# Substitutions in a minibinder against a DUF427 protein

Target, a bacterial DUF427 domain-containing protein: MDNPAPGFSQFPNHRITATRTPSHVRVLAGGREIADSRAAFLVHETRHDPVWYLPPEDVERHVLAPSETRTYCPFKGYASYWTIELPDTRLEDAVWAYLEPYDECRPLTGYFAFYPDRVTIEVDGEPQRPT

Starting minibinder, 93 residues: GLEAALREAERKARELERELRRAGYDVTVTVEPSYHPDASDPATAFRLVITASDGAIVEVPADRVNPARVRIFLDRNGPYQGPNSARLLAQYP

The binder's third strand pairs with the target's backbone at Arg70 and Tyr72. Its second helix covers a patch including target Thr71, Tyr81 and Tyr115, and its C-terminal region reaches the target loops bearing Phe11, Arg47 and His48.

All structures and binding outcomes here are computational estimates, not measurements. Each trial makes substitutions in the binder and is compared with the reference, the best design so far. Only improvements are carried forward.

## Trial 1: Ser40→Asp/Asn77→Ser/Gln81→His

Binder loop residue Gln81 rests against target His48, while Ser40 (loop) and Asn77 (helix 2) have no stable partners. What does replacing all three do?

Prediction: The trio is expected to boost binding greatly and becomes the reference. The pose shifts: Ser77 grazes target Thr71 through Pro74, and His81 brushes target Arg47. Binder Pro79 now meets target Phe11 and Phe75, and binder His36 leans on target Glu68. The smaller serine may let the helix settle closer, though no substitution is tested alone.

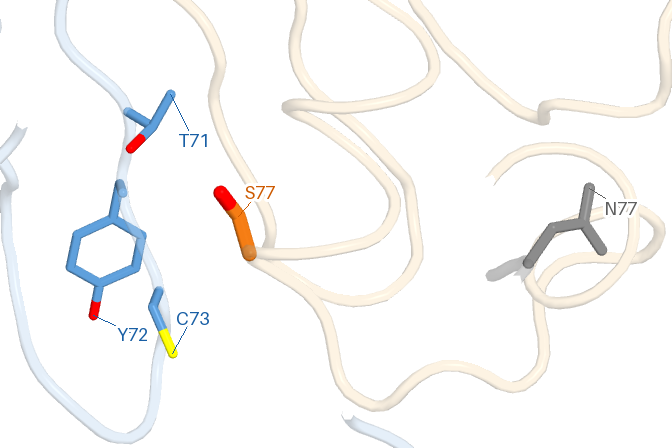
Asn77→Ser in the new pose, with the old side chain gray, the new one orange, and target Thr71, Tyr72 and Cys73 blue. Dashes in these pictures mark polar contacts in a single prediction; the text goes by what most predictions agree on, which may be fewer bonds.

## Trial 2: Arg76→Glu

Arg76, in binder helix 2, lies against target Tyr115. What happens when its charge is reversed?

Prediction: Modelled binding is sharply diminished, and no reliable pose emerges. Arginine's long, positive side chain probably suits the aromatic ring better than a shorter, negative one.

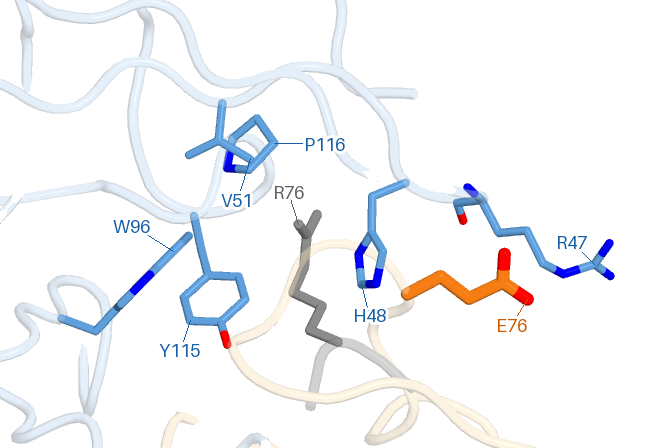
Arg76→Glu overlaid on the reference pose, near target His48, Trp96 and Tyr115.

## Trial 3: Ala39→Pro

Ala39 sits in a binder loop with no lasting target contact. Does proline make a difference?

Prediction: It is computed to be helpful and is kept. Pro39 has no stable partner either, so contacts do not explain the gain; proline may stiffen the loop.

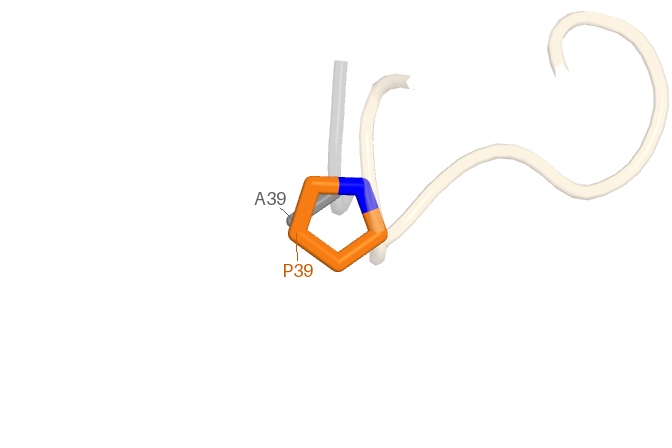
Ala39→Pro, with no target residue close enough to draw.

## Trial 4: His36→Arg/Ile72→Met/Ser77→Asn

Binder loop residue His36 packs against and hydrogen-bonds to target Glu68. In helix 2, Ile72 touches target Tyr115 and Ser77 skims target Thr71 through Pro74. How do their replacements fare?

Prediction: They are predicted to be very harmful. Met72 retains its packing and Asn77 hydrogen-bonds to target Thr71, but Arg36 keeps only the backbone hydrogen bond. The lost histidine contacts, or renewed bulk at 77, may outweigh the new bond.

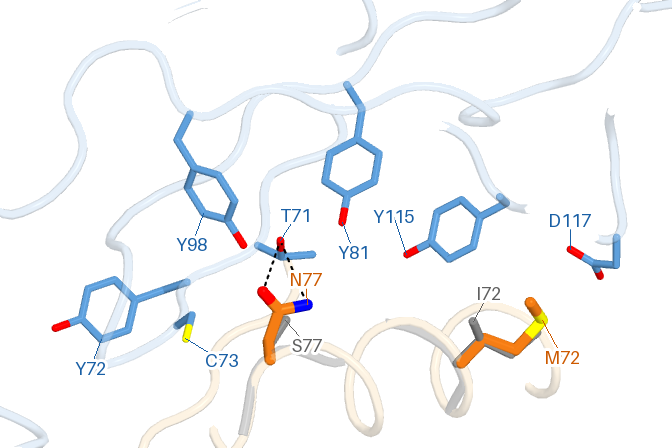
Ser77→Asn/Ile72→Met beside target Thr71, Tyr72 and Tyr115.

## Trial 5: Ile57→Leu/Pro61→Gly/Phe73→Tyr

On binder strand 3, Ile57 pairs with target Tyr72 and Pro61 touches target Glu68. Phe73, in helix 2, nestles among target Thr69, Thr71, Tyr81, Asp93 and Tyr115. What follows from changing them?

Prediction: Expected binding is greatly diminished, with no dependable pose. Tyrosine's hydroxyl may crowd the pocket, or leucine and glycine may loosen the strand.

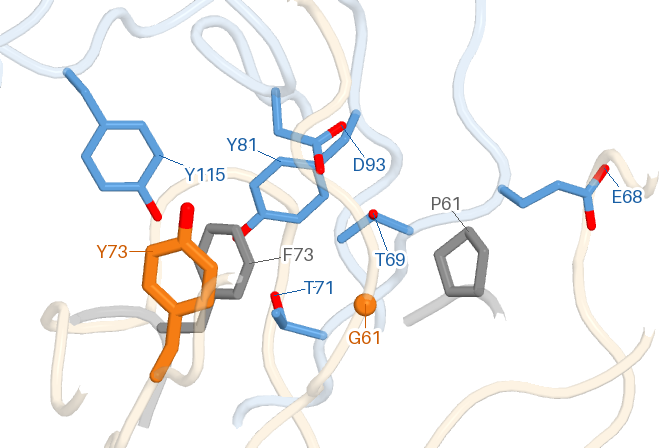
Phe73→Tyr/Pro61→Gly overlaid on the reference pose, near target Glu68, Tyr81 and Asp93.

## Trial 6: Ser34→Phe/Arg76→Phe/Leu88→Met

Binder Arg76 touches target Tyr115 and makes a backbone hydrogen bond with target His48. Ser34 (loop) grazes target Glu68, and Leu88 (helix 3) has no regular partner. What do these hydrophobic replacements do?

Prediction: The set is modelled as very harmful, leaving the binder's placement uncertain. Losing Arg76 is a plausible cause, given trial 2.

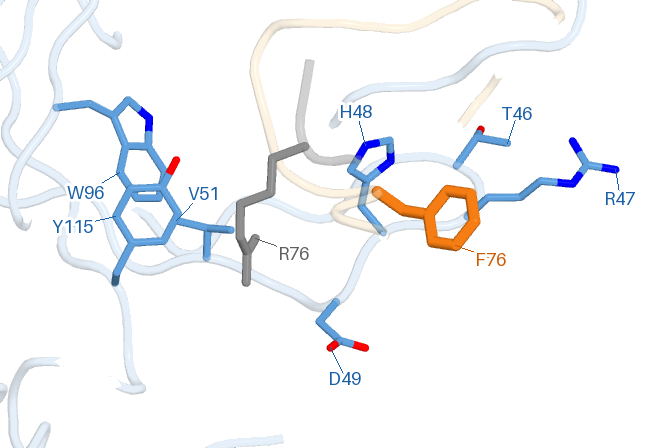
Arg76→Phe overlaid on the reference pose, near target His48, Trp96 and Tyr115.

## Trial 7: Gly55→Lys/Phe73→Asn/Ser77→Asn

Gly55, on binder strand 3, lightly touches target Tyr72 and Pro74. Binder Phe73 fills its pocket, and Ser77 skims the target strand. How does this polar combination behave?

Prediction: It is expected to diminish binding. In a different pose, Lys55 lies against target Tyr72 and Tyr78, but neither asparagine holds a contact. The lysine's packing probably cannot make up for the missing phenyl ring.

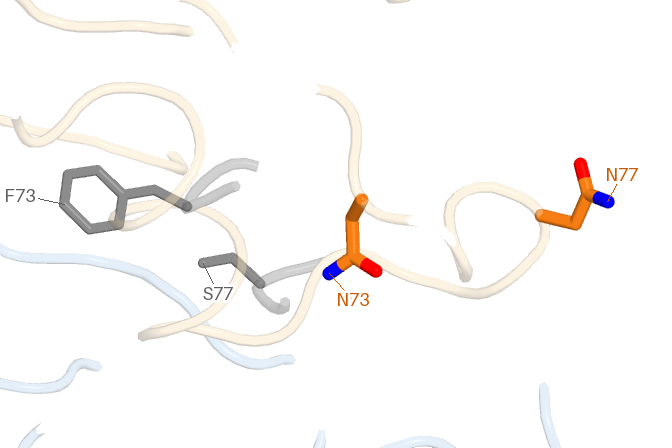
Phe73→Asn/Ser77→Asn in the new pose, with no target residue close enough to draw.

## Trial 8: Tyr35→Phe/Phe73→Ile/Arg76→Tyr

Binder loop residue Tyr35 hydrogen-bonds to target Glu68 and Arg70, while binder Phe73 and Arg76 both touch target Tyr115. What if all three change?

Prediction: Computed binding is severely diminished, without a trustworthy pose. Losing the hydroxyl at 35, the ring at 73 or the charge at 76 could each contribute.

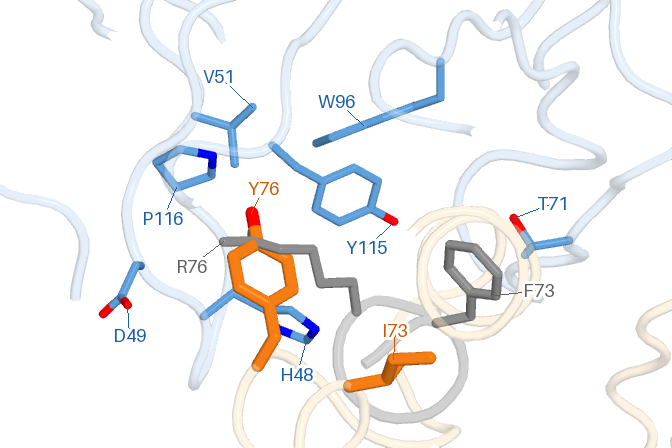
Arg76→Tyr/Phe73→Ile overlaid on the reference pose, near target Thr71, Trp96 and Tyr115.

## Trial 9: Val58→Thr/Pro79→Glu/Gln91→Val

Binder Val58 (strand 3) rests on target Thr71, and Pro79 (loop) on target Phe11 and Phe75. Gln91 (helix 3) has no stable contact. What is the effect of replacing them?

Prediction: This is predicted to be very harmful, and no clear pose results. More polar side chains at 58 and 79 may spoil hydrophobic packing.

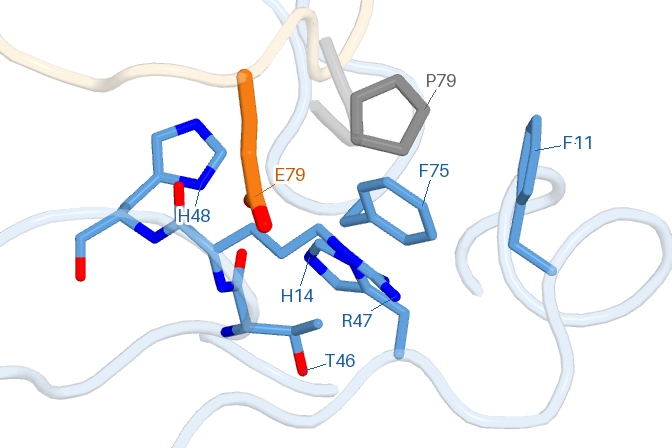
Pro79→Glu overlaid on the reference pose, near target Phe11, Arg47 and Phe75.

## Trial 10: Pro61→Asn/Ile72→Val/Tyr92→Ile

Binder Pro61 meets target Glu68, Ile72 meets target Tyr115, and Tyr92, in the binder's tail, lacks a steady partner. How does the interface respond?

Prediction: Modelled binding is greatly diminished, and the binder cannot be placed reliably. Proline's rigidity or isoleucine's reach may be missed.

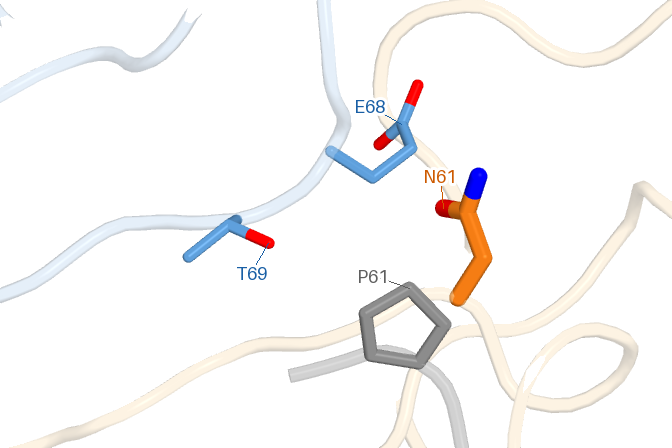
Pro61→Asn beside target Glu68 and Thr69.

## Trial 11: Ile57→Val/Arg69→Leu/Ser77→Ile

Arg69, in binder helix 2, forms a salt bridge with target Asp117 and lies against the like-charged target Arg118. Binder Ile57 packs against target Tyr72, which Ser77 grazes. What do these aliphatic replacements bring?

Prediction: They are expected to be very harmful, yielding no convincing pose. Leucine cannot form the salt bridge, and isoleucine may be too bulky at 77.

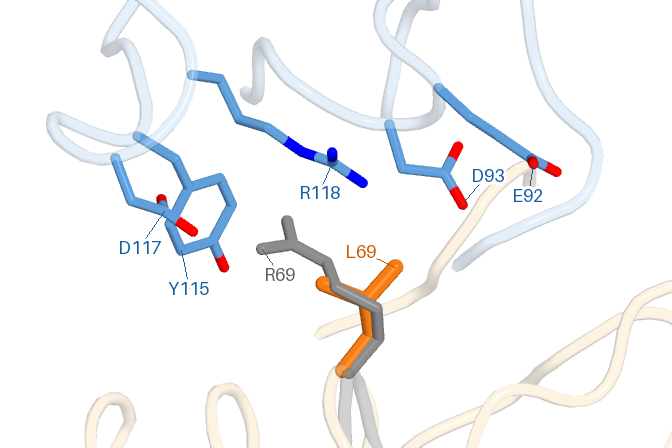
Arg69→Leu overlaid on the reference pose, near target Asp93, Asp117 and Arg118.

## Trial 12: Ala56→Ser/Asp63→Arg/Pro79→Ala

Ala56, on binder strand 3, brushes target Tyr72 and Pro74. In the binder's loops, Asp63 has no stable partner and Pro79 touches target Phe11 and Phe75. What comes of changing them?

Prediction: The combination is predicted to boost binding and becomes the reference. Ala79 packs against target Arg47 and forms a backbone hydrogen bond with it, while Ser56 and Arg63 add no contacts. Binder Tyr80 gains packing and a hydrogen bond with target His14, and binder Asp54 reaches target Phe11, although binder Tyr35 and His36 lose their hydrogen bonds to target Glu68. Removing proline may let the loop refit, but that substitution is not isolated.

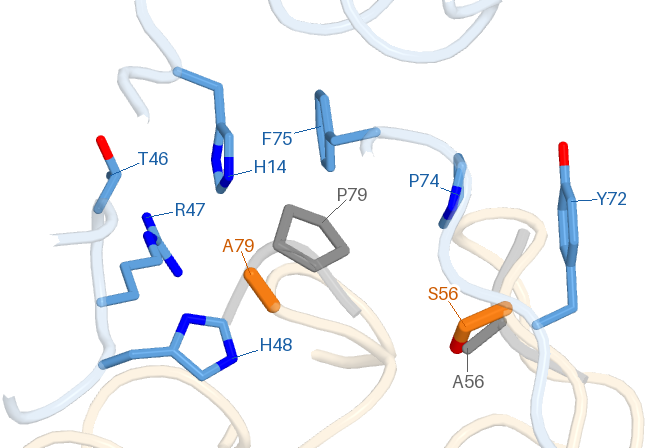
Pro79→Ala/Ala56→Ser beside target His14, Arg47, Tyr72 and Phe75.

## Trial 13: Tyr35→Arg/Val58→Phe/Pro93→His

Binder Tyr35 leans on target Arg70 and Val58 on target Thr71, while the binder's terminal Pro93 has no lasting contact. How do these substitutions play out?

Prediction: They are computed to be very harmful. Phe58 still touches target Thr71, but Arg35 only grazes target Glu68. A backbone hydrogen bond to target His48 passes from binder Asp75 to Ser77, and binder Ala79 and Tyr80 lose packing against target Arg47 and His14, respectively. Bulk at 58 may displace the loop, or target Arg70 may repel the new arginine.

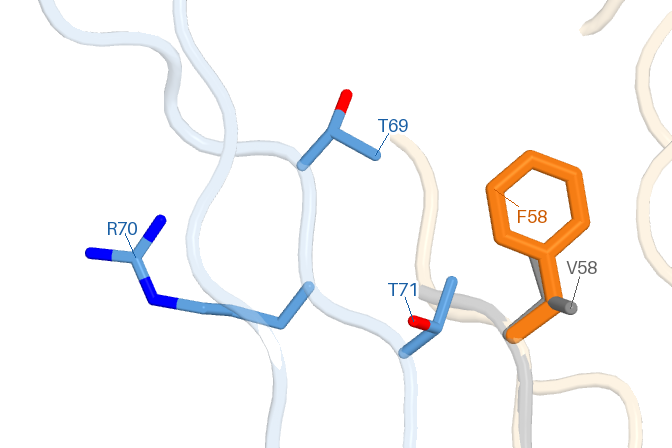
Val58→Phe beside target Thr69, Arg70 and Thr71.

## Trial 14: Arg64→Asn/Tyr80→Phe/Tyr92→Arg

Binder loop residue Arg64 forms a salt bridge with target Glu92. Tyr80 sits among target Phe11, His14, Arg47 and Phe75, and binder Tyr92 brushes target Asp49. What does exchanging them do?

Prediction: Expected binding is diminished. None of the new residues holds a contact, and binder Glu59 and Ala79 lose packing too. The missing salt bridge and the tyrosine hydroxyl, a likely partner for target His14, may both matter.

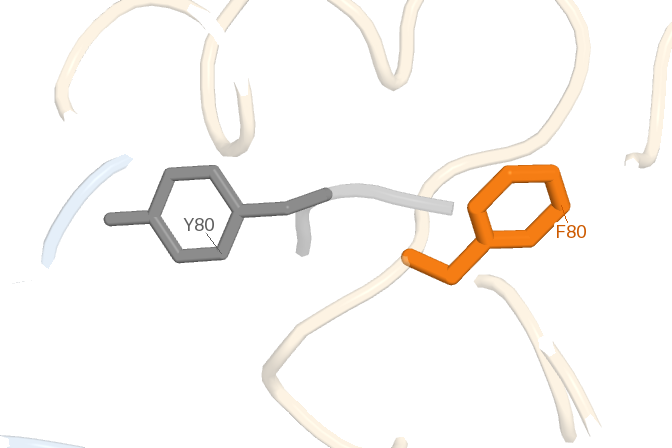
Tyr80→Phe in the new pose, with no target residue close enough to draw.

## Trial 15: Glu59→Ser/Arg69→Tyr/Arg76→Asn

Binder Glu59 (strand 3) and Arg69 form salt bridges with target Arg70 and Asp117, respectively. Binder Arg76 lies against target Trp96 and Tyr115. What if all three become neutral?

Prediction: The change is predicted to diminish binding steeply, with no reliable pose. Removing these salt bridges along with Arg76 probably costs too much.

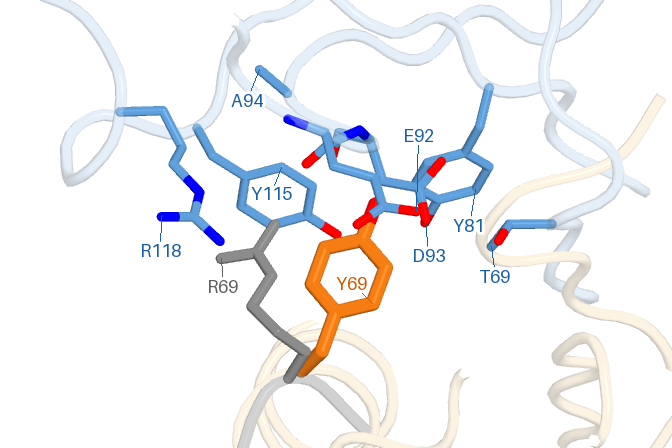
Arg69→Tyr overlaid on the reference pose, near target Asp93, Tyr115 and Arg118.

## Trial 16: Ile57→Val/Val58→Met/Ala86→Met

Binder Ile57 and Val58 rest on target Tyr72 and Thr71, while Ala86 (helix 3) has no regular partner. Does resizing them matter?

Prediction: It is modelled as very harmful, and the pose is unresolved. Methionine, like phenylalanine earlier, may be too large at 58, though neither is tested alone.

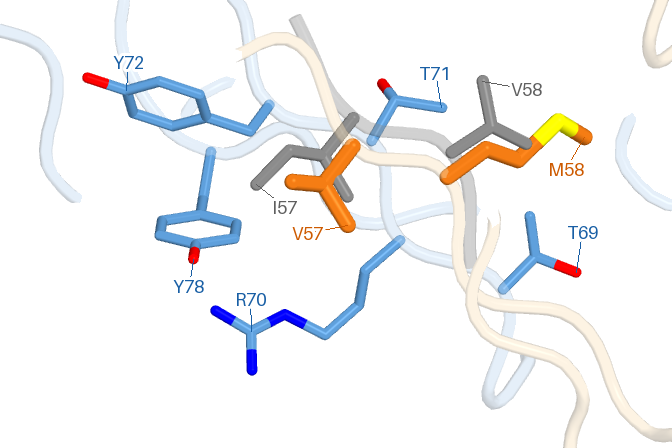
Ile57→Val/Val58→Met beside target Thr71, Tyr72 and Tyr78.

## Trial 17: Glu59→Gly/Phe73→Lys/Pro93→Phe

Binder Glu59 holds target Arg70 through both backbone and side chain. Binder Phe73 occupies its pocket, and Pro93 has no stable contact. Where do these substitutions lead?

Prediction: Computed binding is greatly diminished. Gly59 keeps only the backbone pairing, and neither Lys73 nor Phe93 finds a steady partner. As the pose shifts, binder Arg64 and Pro83 gain packing while Tyr35 and Ile72 lose theirs. Backbone pairing seems insufficient without the surrounding side-chain contacts.

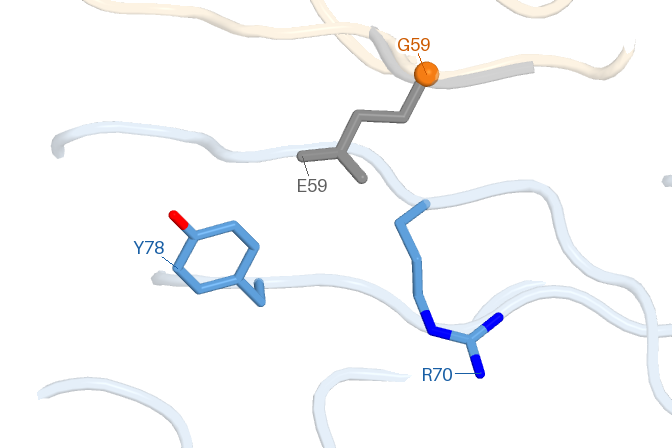
Glu59→Gly beside target Arg70 and Tyr78.

## What does this target want from a binder?

The best design comes from trial 12 and is predicted to bind far better than the start. It carries Ala39→Pro/Ser40→Asp/Ala56→Ser/Asp63→Arg/Asn77→Ser/Pro79→Ala/Gln81→His.

Final sequence: GLEAALREAERKARELERELRRAGYDVTVTVEPSYHPDPDDPATAFRLVITASDGSIVEVPARRVNPARVRIFLDRSGAYHGPNSARLLAQYP

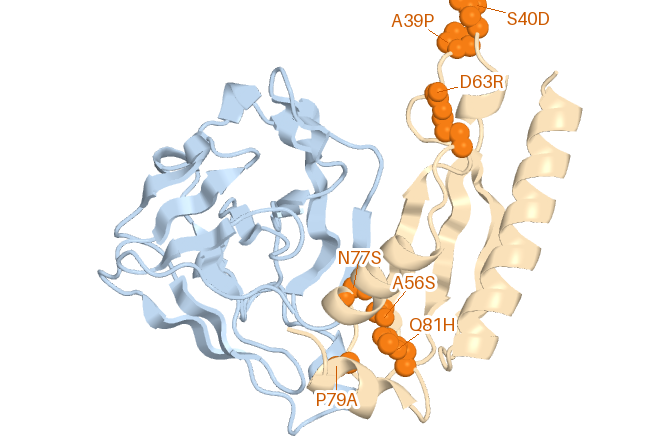
The final complex, with the target pale blue, the binder pale orange and side chains that differ from the start as orange spheres.

The predictions favor a binder strand paired with target Arg70 and Tyr72, carrying branched hydrophobic Ile57 and Val58 and acidic Glu59. In helix 2, they favor Phe73 in the pocket by target Tyr81, Ile72 against target Tyr115, and Arg76 across target Trp96 and Tyr115. Binder Arg64 and Arg69 supply positive partners for target Glu92 and Asp117. Small residues at binder positions 77 to 79 appear to allow a close approach, with binder Tyr80 offering target His14 a ring and a hydrogen bond.

The predictions disfavor glutamate at binder position 76 most clearly. Other cautions are inferred from combined substitutions: avoid replacing binder Phe73 or Tyr80, enlarging positions 58 or 77, and neutralizing the salt bridges.